# An antibody against a mixed polar and nonpolar site on VapC

The site on the bacterial ribonuclease VapC posed a problem of two chemistries. Two helices exposed nonpolar side chains among charged ones, and an adjoining loop placed a leucine, an arginine and two acids close together. A binder had to cover the hydrocarbon without stranding charges that would otherwise be solvated by water.

Target sequence: MGVIFDTSEIITLERNRGQIAEIVLGREDELFGISVITVAELLHGVERADTETRKIKRQAFVEKVIEFFPVYSVDVTVARIYARLWASLAQKNLTVGAHDLIIAATAMALNYTVITSNLRDYKKIEGLKIEEKN

The starting antibody Fv, heavy and light variable domains: VH: QVQLQQPGADLVRPGVSVKLSCKASGYISPRDFFNWVKQRPGQGLEWIGMIFPFFDYERLSQKFKDKATLTVDKSSSTAYMQLSSPTSEDSAVYYCARSLLGRLSLEYWGQGTLVTVSA VL: DIVLTQSPASLTVSLGQRATISCRASKSLINRGKNRLEWYQQKPGQPPKLLIYRASNLQSGIPARFSGSGSRTDFTLTINPVEADDVATYYCQQSVTWLWTFGGGTKLEIK

Folding the sequences together gives this model.
């Protein structure tokens, strides 16, 4: 049993480190993790920094995230789920961004819950367990 | 196996800040955090606060917000508590205790440091 | 702050008998379906030792004669049978928020 944080929730941790304590309170039996695609999105933000100072700070935070959280790969199991969800969404004329769909597929492969404050896209995905962060 | 090493005693002059140490003998994981507990002679246990070293997050009880400062030196695996402006009311045994973020219990305790603030 | 009230303040029992120690909280200690109440034993000159976590779970290495019960605001530590090694002060502690508090303690003595 566990949770996958979407990328925006990890970005919020940079601004409010006490949030990690609030997130994990009462969840000691749960695994906490992120998709490797979240790592890619965070590193993309490092490469997009407009000053060297910002780049160094962002890089340091991303390395802390990688050290703190288990990082889950996109393997064939995840790819099978991703493909099914993508086809299902297309049949319904619904769109979810590729990165969010990878996060969702990773959570479903693990039978984990996605923690997010951005429910709009994740609610489109049938069978996904979602917890709104408030 | 985790052990927490604290000096047995410290004699402190009034008003002169003191920094108590608590050395962990094992690996400090990203999910570890340290607690500090005060016990005056013949008295009960009093929670001072906690520090979560990986994110440099400190939480202090209201009574100790202006009295204690918690830090960790990750390179030496040592937690510290600084007592500012000590008075005789600060004479006590000070314990450090270590918890895992996924467990909210004080499983590992140091032997405590007896702080004596001279009159 | 959540106040934990322990009773009795001291307790004297005979070897082999049951000791019962109460801890009452000023607010519910339930967080995400779990009772955030711990029990510690402290012998003279020693640091506290964890006995029971989350109200009723026996810590590894603690004898089965220690047990915890209760929920929400009313909790009990039971020692049965009491042995000579159990002379100590017992504390409850809550971790339902990140502002932890201890109970006042209960001193156990043997007749």
């Amino acid at each position: 049993m566990g949770v996958i944080f979407d990328t925006s929730e990890i970005i919020t941790l940079e601004r409010n480190r006490g949030q990690i304590a609030e997130i994990v309170l009462g969840r000691e039996d749960e695994l906490f993790g992120i998709s490797v695609i979240t790592v890619a999105e965070l590193l993309h933000g490092v490469e997009r920094a407009d000053t060297e100072t910002r780049k160094i700070k962002r890089q340091a935070f991303v390395e802390k995230v990688i050290e703190f959280f288990p990082v889950y790969s996109v393997d064939v199991t995840v790819a099978r789920i991703y493909a099914r969800l993508w086809a299902s969404l297309a049949q319904k004329n619904l769109t979810v961004g590729a990165h969010d769909l990878i996060i969702a597929a990773t959570a479903m492969a693990l039978n984990y819950t996605v923690i997010t404050s951005n429910l709009r896209d994740y609610k489109k995905i049938e069978g996904l367990k979602i917890e709104e962060k408030n | 196996q985790v052990q927490l090493q604290q000096p047995g005693a410290d004699l402190v002059r009034p008003g002169v800040s003191v920094k108590l140490s608590c050395k962990a003998s094992g690996y400090i994981s990203p999910r570890d955090f340290f607690n500090w507990v005060k016990q005056r002679p013949g008295q009960g246990l009093e929670w001072i606060g906690m520090i979560f070293p990986f994110f440099d997050y400190e939480r202090l009880s209201q009574k100790f917000k202006d009295k204690a400062t918690l830090t960790v030196d990750k390179s030496s695996s040592t937690a510290y508590m600084q007592l500012s402006s000590p008075t005789s009311e600060d004479s006590a045994v000070y314990y450090c205790a270590r918890s895992l973020l996924g467990r909210l219990s004080l499983e590992y305790w140091g032997q405590g440091t007896l702080v004596t603030v001279s009159a | 702050d959540i106040v934990l009230t322990q009773s009795p303040a001291s307790l004297t029992v005979s070897l082999g008998q049951r000791a019962t120690i109460s801890c009452r909280a000023s607010k519910s200690l339930i967080n995400r379906g779990k009772n955030r109440l711990e029990w510690y034993q402290q012998k003279p000159g020693q640091p506290p030792k964890l006995l029971i976590y989350r109200a009723s779970n026996l810590q590894s290495g603690i004898p089965a004669r220690f047990s915890g019960s209760g929920s929400r605001t009313d909790f009990t530590l039971t020692i049965n049978p009491v042995e000579a090694d159990d002379v100590a002060t017992y504390y409850c502690q809550q971790s339902v928020t990140w502002l932890w508090t201890f109970g006042g303690g209960t001193k156990l003595e043997i007749k």

Residues are numbered sequentially along each chain, not by an antibody convention. Every structure and binding effect described here was computed, and none was measured. Each trial made one or two replacements in the incumbent, the best design up to that point, and was compared with it.

## The light chain beside target Leu25

Trial 1 introduced light N31L/W98L. Light Asn31 had only grazed target Leu25 and Gly26, while light Trp98 had packed against Ala21 and Leu25 and formed a hydrogen bond to the Ala21 backbone. The result was a predicted gain, and the pair entered the incumbent. Both new leucines rested on target Leu25, with light Leu98 also reaching Ala21 and Glu22. Better nonpolar enclosure of Leu25 probably outweighed the lost hydrogen bond, although neither replacement was tested alone.

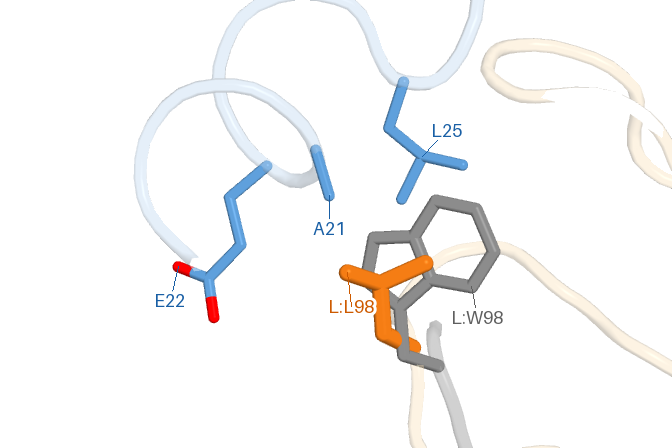
Light W98L beside Ala21, Glu22 and Leu25, with the old side chain in gray, the new one in orange and target residues in blue. Throughout, dashed lines are the polar contacts of just the one model drawn; the text counts only contacts that most of the models share.

Trial 2 made light T97N/L98W. Light Thr97 had lain at the fringe of target Leu25, and light Leu98 had touched Ala21, Glu22 and Leu25. This variant was predicted to bind more weakly and was dropped. Asn97 stayed peripheral. The tryptophan recovered its hydrogen bond and reached Val24, but heavy Arg59 lost its salt bridge to Glu22, and heavy Leu101 left Ala21 and Phe68. The bulky indole may have disturbed its neighbours, though a cost from Asn97 could not be excluded.

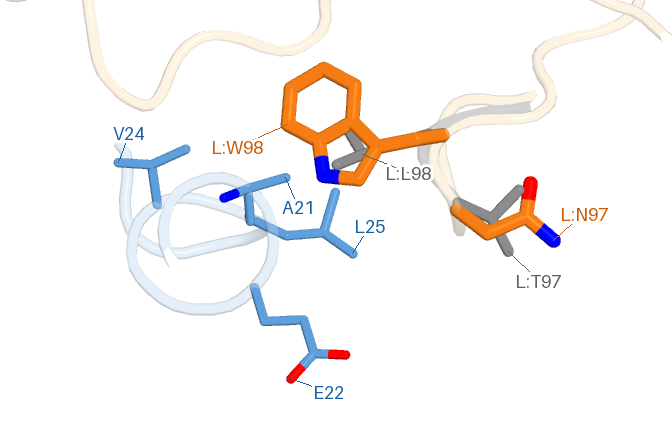
Light T97N/L98W with target Ala21, Glu22, Val24 and Leu25.

## The heavy chain on the helical face

In trial 3, heavy Y57H/R103N changed a tyrosine that had lain against target Gly18 and an arginine that had leaned on Glu28. The modelled interface deteriorated, and the incumbent stood. His57 touched Leu13, Arg17 and Gly18 and made a hydrogen bond to the Gly18 backbone. Asn103 found no lasting partner, and light Arg54 lost its salt bridge to Asp29. Removing a positive charge near the acidic loop may have cost more than the histidine supplied.

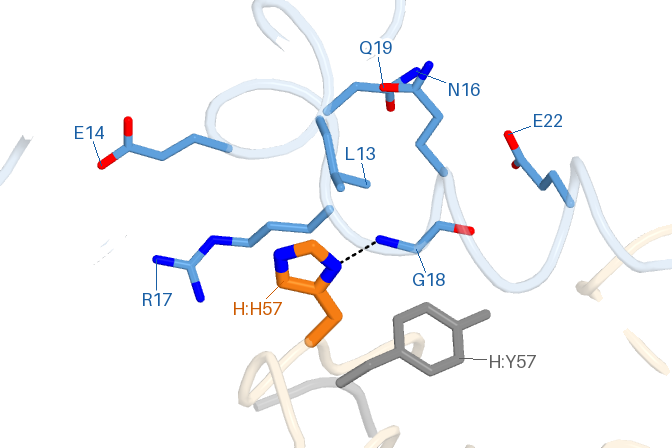
Heavy Y57H near target Leu13, Arg17 and Gly18.

Trial 4 tested heavy F55T alone, at a ring that had packed against target Leu13, Ile20 and Phe68. A predicted loss followed, so the phenylalanine stayed. Thr55 abandoned those partners for Arg17, where it formed hydrogen bonds, and adjacent heavy Phe54 lost its backbone hydrogen bond to Lys64 and its contact with Glu67. Further hydrogen bonds appeared at heavy Tyr27 and Arg31, but such polar links apparently could not substitute for a ring spanning the nonpolar patch.

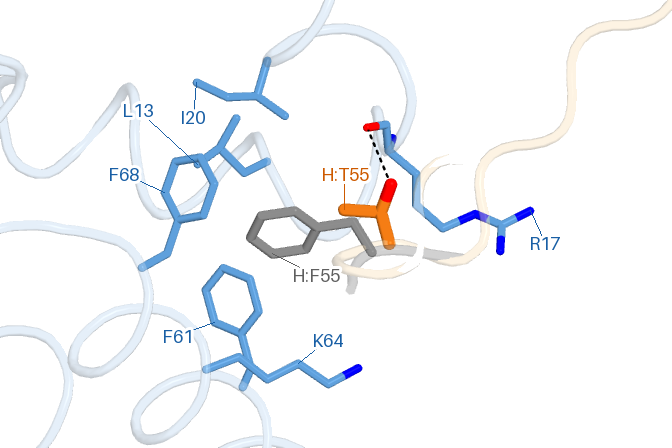
Heavy F55T among target Leu13, Arg17, Ile20 and Phe68.

Trial 5 combined heavy F54Y/F55M. Heavy Phe54 had covered target Lys64, Glu67 and Phe68, with a backbone hydrogen bond to Lys64, alongside Phe55 on its patch. Predicted binding weakened, and both replacements were discarded. Tyr54 retained only Glu67, and Met55 only Ile20. Though chemically conservative, the pair gave up both residues' contact with Phe68, which suggested that shape mattered here as well as hydrophobicity.

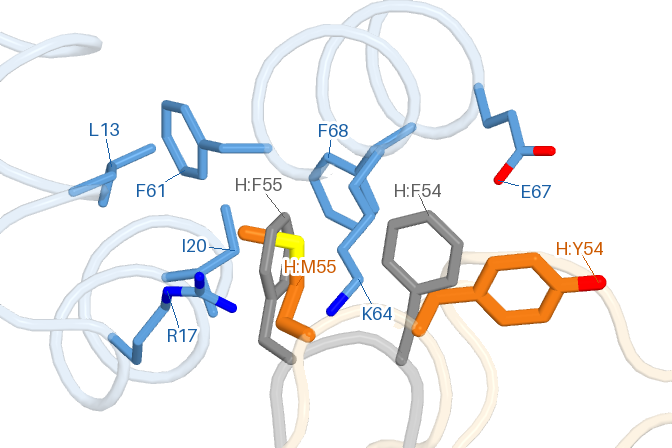
Heavy F54Y/F55M facing target Ile20, Lys64, Glu67 and Phe68.

## Around target Ala21 and the adjoining loop

Trial 6 made light T97S, removing a methyl group from a residue that scarcely met target Leu25. Predicted binding was essentially unchanged, and the incumbent kept its threonine. Serine was just as marginal a contact, so the methyl group probably contributed little.

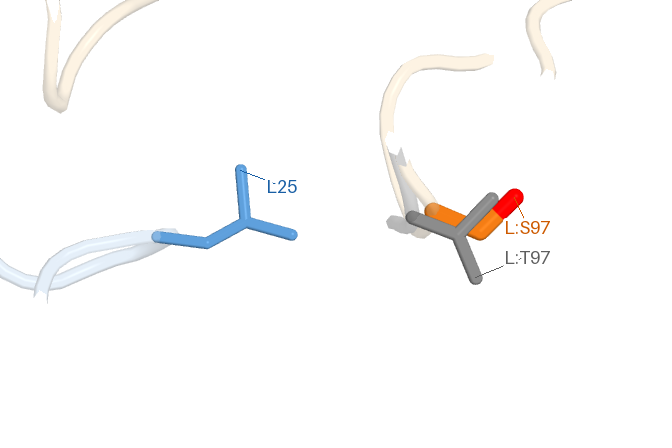
Light T97S near target Leu25.

Trial 7 paired heavy Y57R/L101I. Heavy Tyr57 had rested on target Gly18, and heavy Leu101 had bridged Ala21, Val24 and Phe68. The outcome was a large predicted loss, and the pair was rejected. The variant could not be placed reliably on the target, leaving no new contacts to interpret. An arginine near target Arg17 might have been repelled, or branching closer to the backbone might have spoiled the fit at heavy 101, but both ideas remained conjecture.

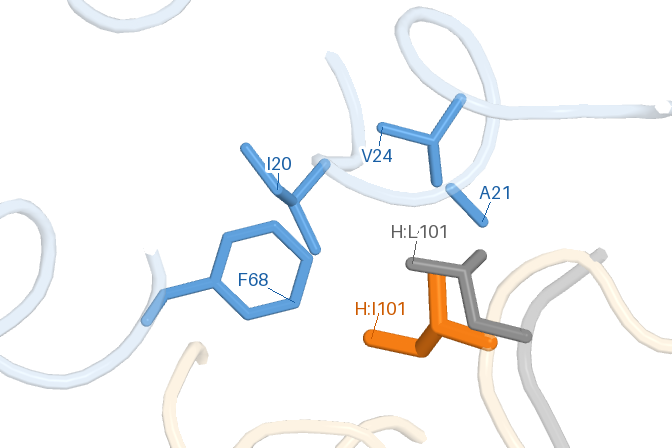
Heavy L101I with target Ile20, Ala21, Val24 and Phe68.

Trial 8 made heavy F33V, shrinking a CDR-H1 side chain that had touched target Ala21. The modelled interface improved, and this variant became the incumbent. Val33 had no persistent contact with the target, and light Arg32 lost a hydrogen bond to the Leu25 backbone. The gain belonged to this single replacement, yet the contacts did not explain it. Relief of crowding was one possibility.

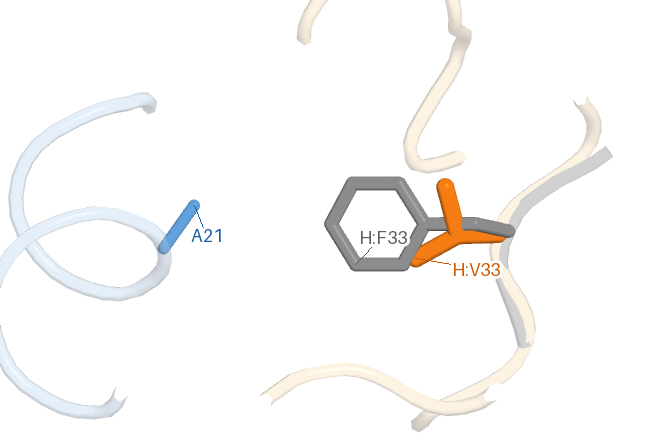
Heavy F33V beside target Ala21.

In trial 9, light R36Y replaced an arginine that had formed a salt bridge with target Glu28 and had both packed on Gly26 and hydrogen-bonded to its backbone. The prediction showed no appreciable change, so the arginine was retained. Tyr36 preserved the Gly26 interactions and met Glu28 through packing and a hydrogen bond, while light Leu31 and Arg32 also settled against Gly26. These neutral contacts seemed to compensate for the ion pair.

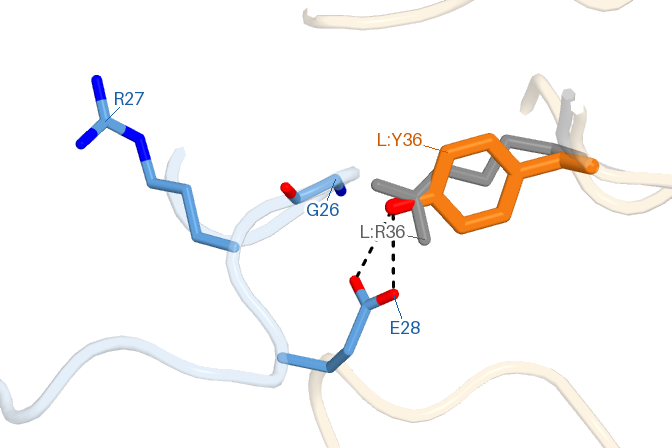
Light R36Y along target Gly26, Arg27 and Glu28.

## The aromatic patch at target Phe68

Trial 10 joined heavy R31P with light S95Y. Heavy Arg31 had packed against target Phe32 and Phe68, whereas light Ser95 had just brushed Leu25. The variant was predicted to bind more weakly and was set aside. Pro31 made no steady contact, and Tyr95 engaged Leu25 no more than serine had. Losing a long side chain that could lie across aromatic rings was a plausible cause, although the tyrosine may have contributed.

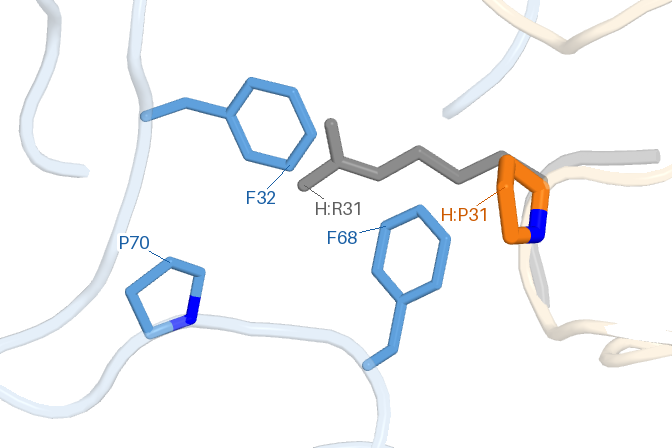
Heavy R31P near target Phe32, Phe68 and Pro70.

Trial 11 combined heavy F55H with light K34R. In this incumbent, heavy Phe55 had touched target Leu13, Arg17, Ile20, Lys64 and Phe68, and light Lys34 had formed a salt bridge with Asp29. Predicted binding fell sharply, and neither replacement was kept. No trustworthy pose emerged. Since arginine preserved the charge at light 34, suspicion fell on the more polar imidazole at heavy 55, in keeping with the earlier losses there, but the two effects were not separated.

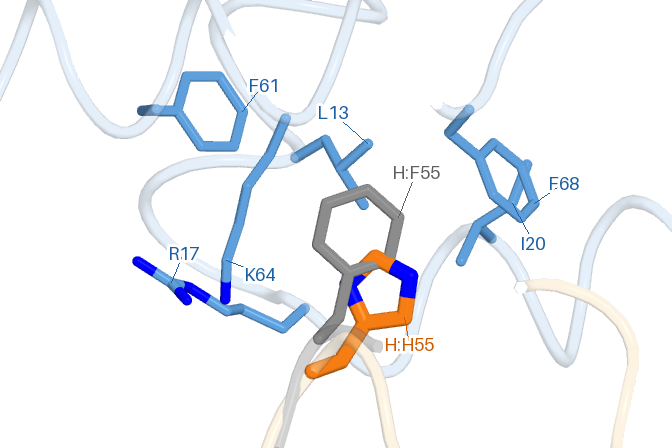
Heavy F55H, overlaid on the incumbent's pose, among target Leu13, Arg17, Ile20, Lys64 and Phe68.

Trial 12 made heavy F52V at a ring that had contacted target Ile20 and Phe68. It brought a predicted loss, leaving the incumbent in place. Val52 held neither partner, and heavy Phe55 slipped off Arg17. Valine was presumably too short to reach the patch. The same exchange that had helped at heavy 33 thus had the opposite predicted effect here.

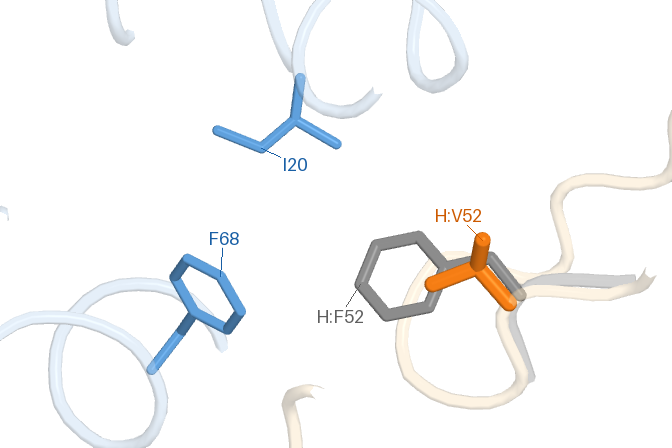
Heavy F52V opposite target Ile20 and Phe68.

## The loop from target Leu25 to Asp29

Trial 13 brought together heavy G102L and light V96A. Heavy Gly102 had shared a backbone-to-backbone hydrogen bond with target Gly26, and light Val96 had made only glancing contact with Leu25. The modelled interface deteriorated, and the pair was not adopted. Leu102 packed against target Val24, Glu28 and Phe32, but the hydrogen bond disappeared, and Ala96 remained marginal. Elsewhere heavy Asp56 paired with Arg17 as heavy Phe55 left it. Glycine may have allowed a close backbone approach that added packing could not replace.

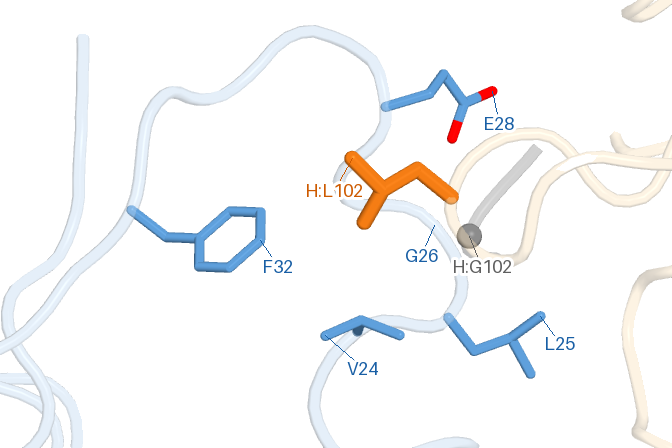
Heavy G102L with target Val24, Gly26, Glu28 and Phe32.

Trial 14 paired heavy L104M with light R32Y. Heavy Leu104 had packed on target Leu25. Light Arg32 had formed a salt bridge with Glu131, but had also pressed against the like charge of Arg27. The variant was predicted to bind more tightly and replaced the incumbent. Met104 stayed on Leu25, and Tyr32 packed against Arg27 without the repulsion. That relief may have outweighed the loss of the salt bridge and of the contacts between light Arg36 and Gly26, although methionine could also have helped.

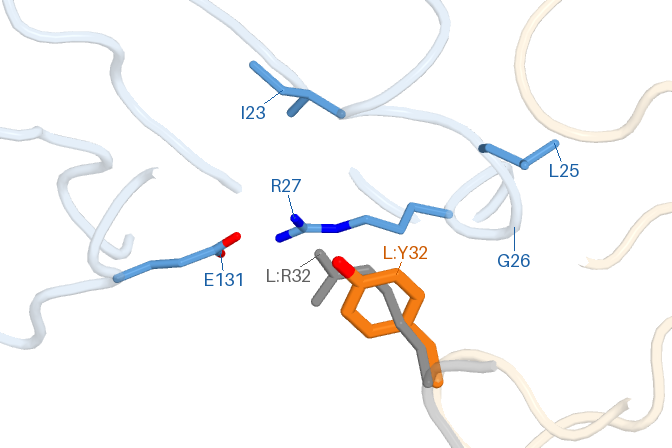
Light R32Y near target Gly26, Arg27 and Glu131.

Trial 15 combined heavy D32S with light Y32R. Heavy Asp32 had lacked any steady target contact, while light Tyr32 had lain against Arg27. A predicted loss resulted, and the incumbent was kept. Ser32 likewise stayed clear of the target. The restored arginine regained both the Glu131 salt bridge and the repulsion from Arg27, and heavy Pro30 left Phe68. This supported the case for tyrosine at light 32, though an indirect effect of the serine remained possible.

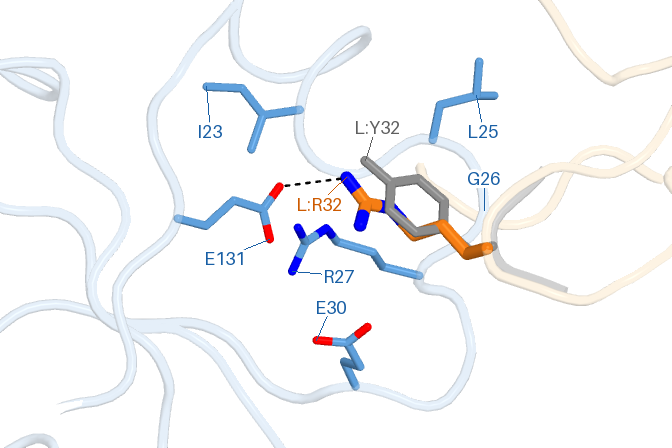
Light Y32R near target Gly26, Arg27 and Glu131.

## What the site asked of a binder

The best design was the incumbent from trial 14, carrying heavy F33V/L104M and light N31L/R32Y/W98L. Its interface was modelled with confidence, and it was predicted to bind far more tightly than the starting Fv.

Final sequence: VH: QVQLQQPGADLVRPGVSVKLSCKASGYISPRDVFNWVKQRPGQGLEWIGMIFPFFDYERLSQKFKDKATLTVDKSSSTAYMQLSSPTSEDSAVYYCARSLLGRMSLEYWGQGTLVTVSA VL: DIVLTQSPASLTVSLGQRATISCRASKSLILYGKNRLEWYQQKPGQPPKLLIYRASNLQSGIPARFSGSGSRTDFTLTINPVEADDVATYYCQQSVTLLWTFGGGTKLEIK

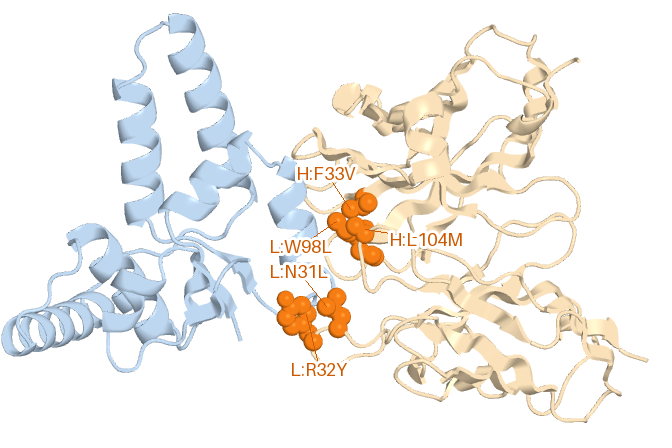
The final complex, with the target in pale blue, the binder in pale orange and side chains that differ from the start as orange spheres.

On the helical face, the predictions favored phenylalanines at heavy 52, 54 and 55, gathered around target Ile20 and Phe68. The evidence was firmest at 52 and 55, where single replacements were tested. Heavy Arg31, Tyr57 and Leu101 completed this surface, and each was changed only within a losing pair. Heavy 33 fared better as a small valine.

Around target Leu25, the predictions favored flexible nonpolar side chains: leucines at light 31 and 98, together with methionine at heavy 104. Glycine at heavy 102 appeared to suit the backbone of target Gly26, and a neutral aromatic at light 32 appeared to suit Arg27. Heavy Arg59 paired with Glu22, and light Lys34, Arg36 and Arg54 met Glu28 and Asp29, although tyrosine served about as well at light 36.

The predictions argued against shrinking the rings at heavy 52 and 55 or trading their packing for hydrogen bonds. More tentatively, they disfavored tryptophan at light 98, a bulky side chain at heavy 102 and a positive charge against target Arg27.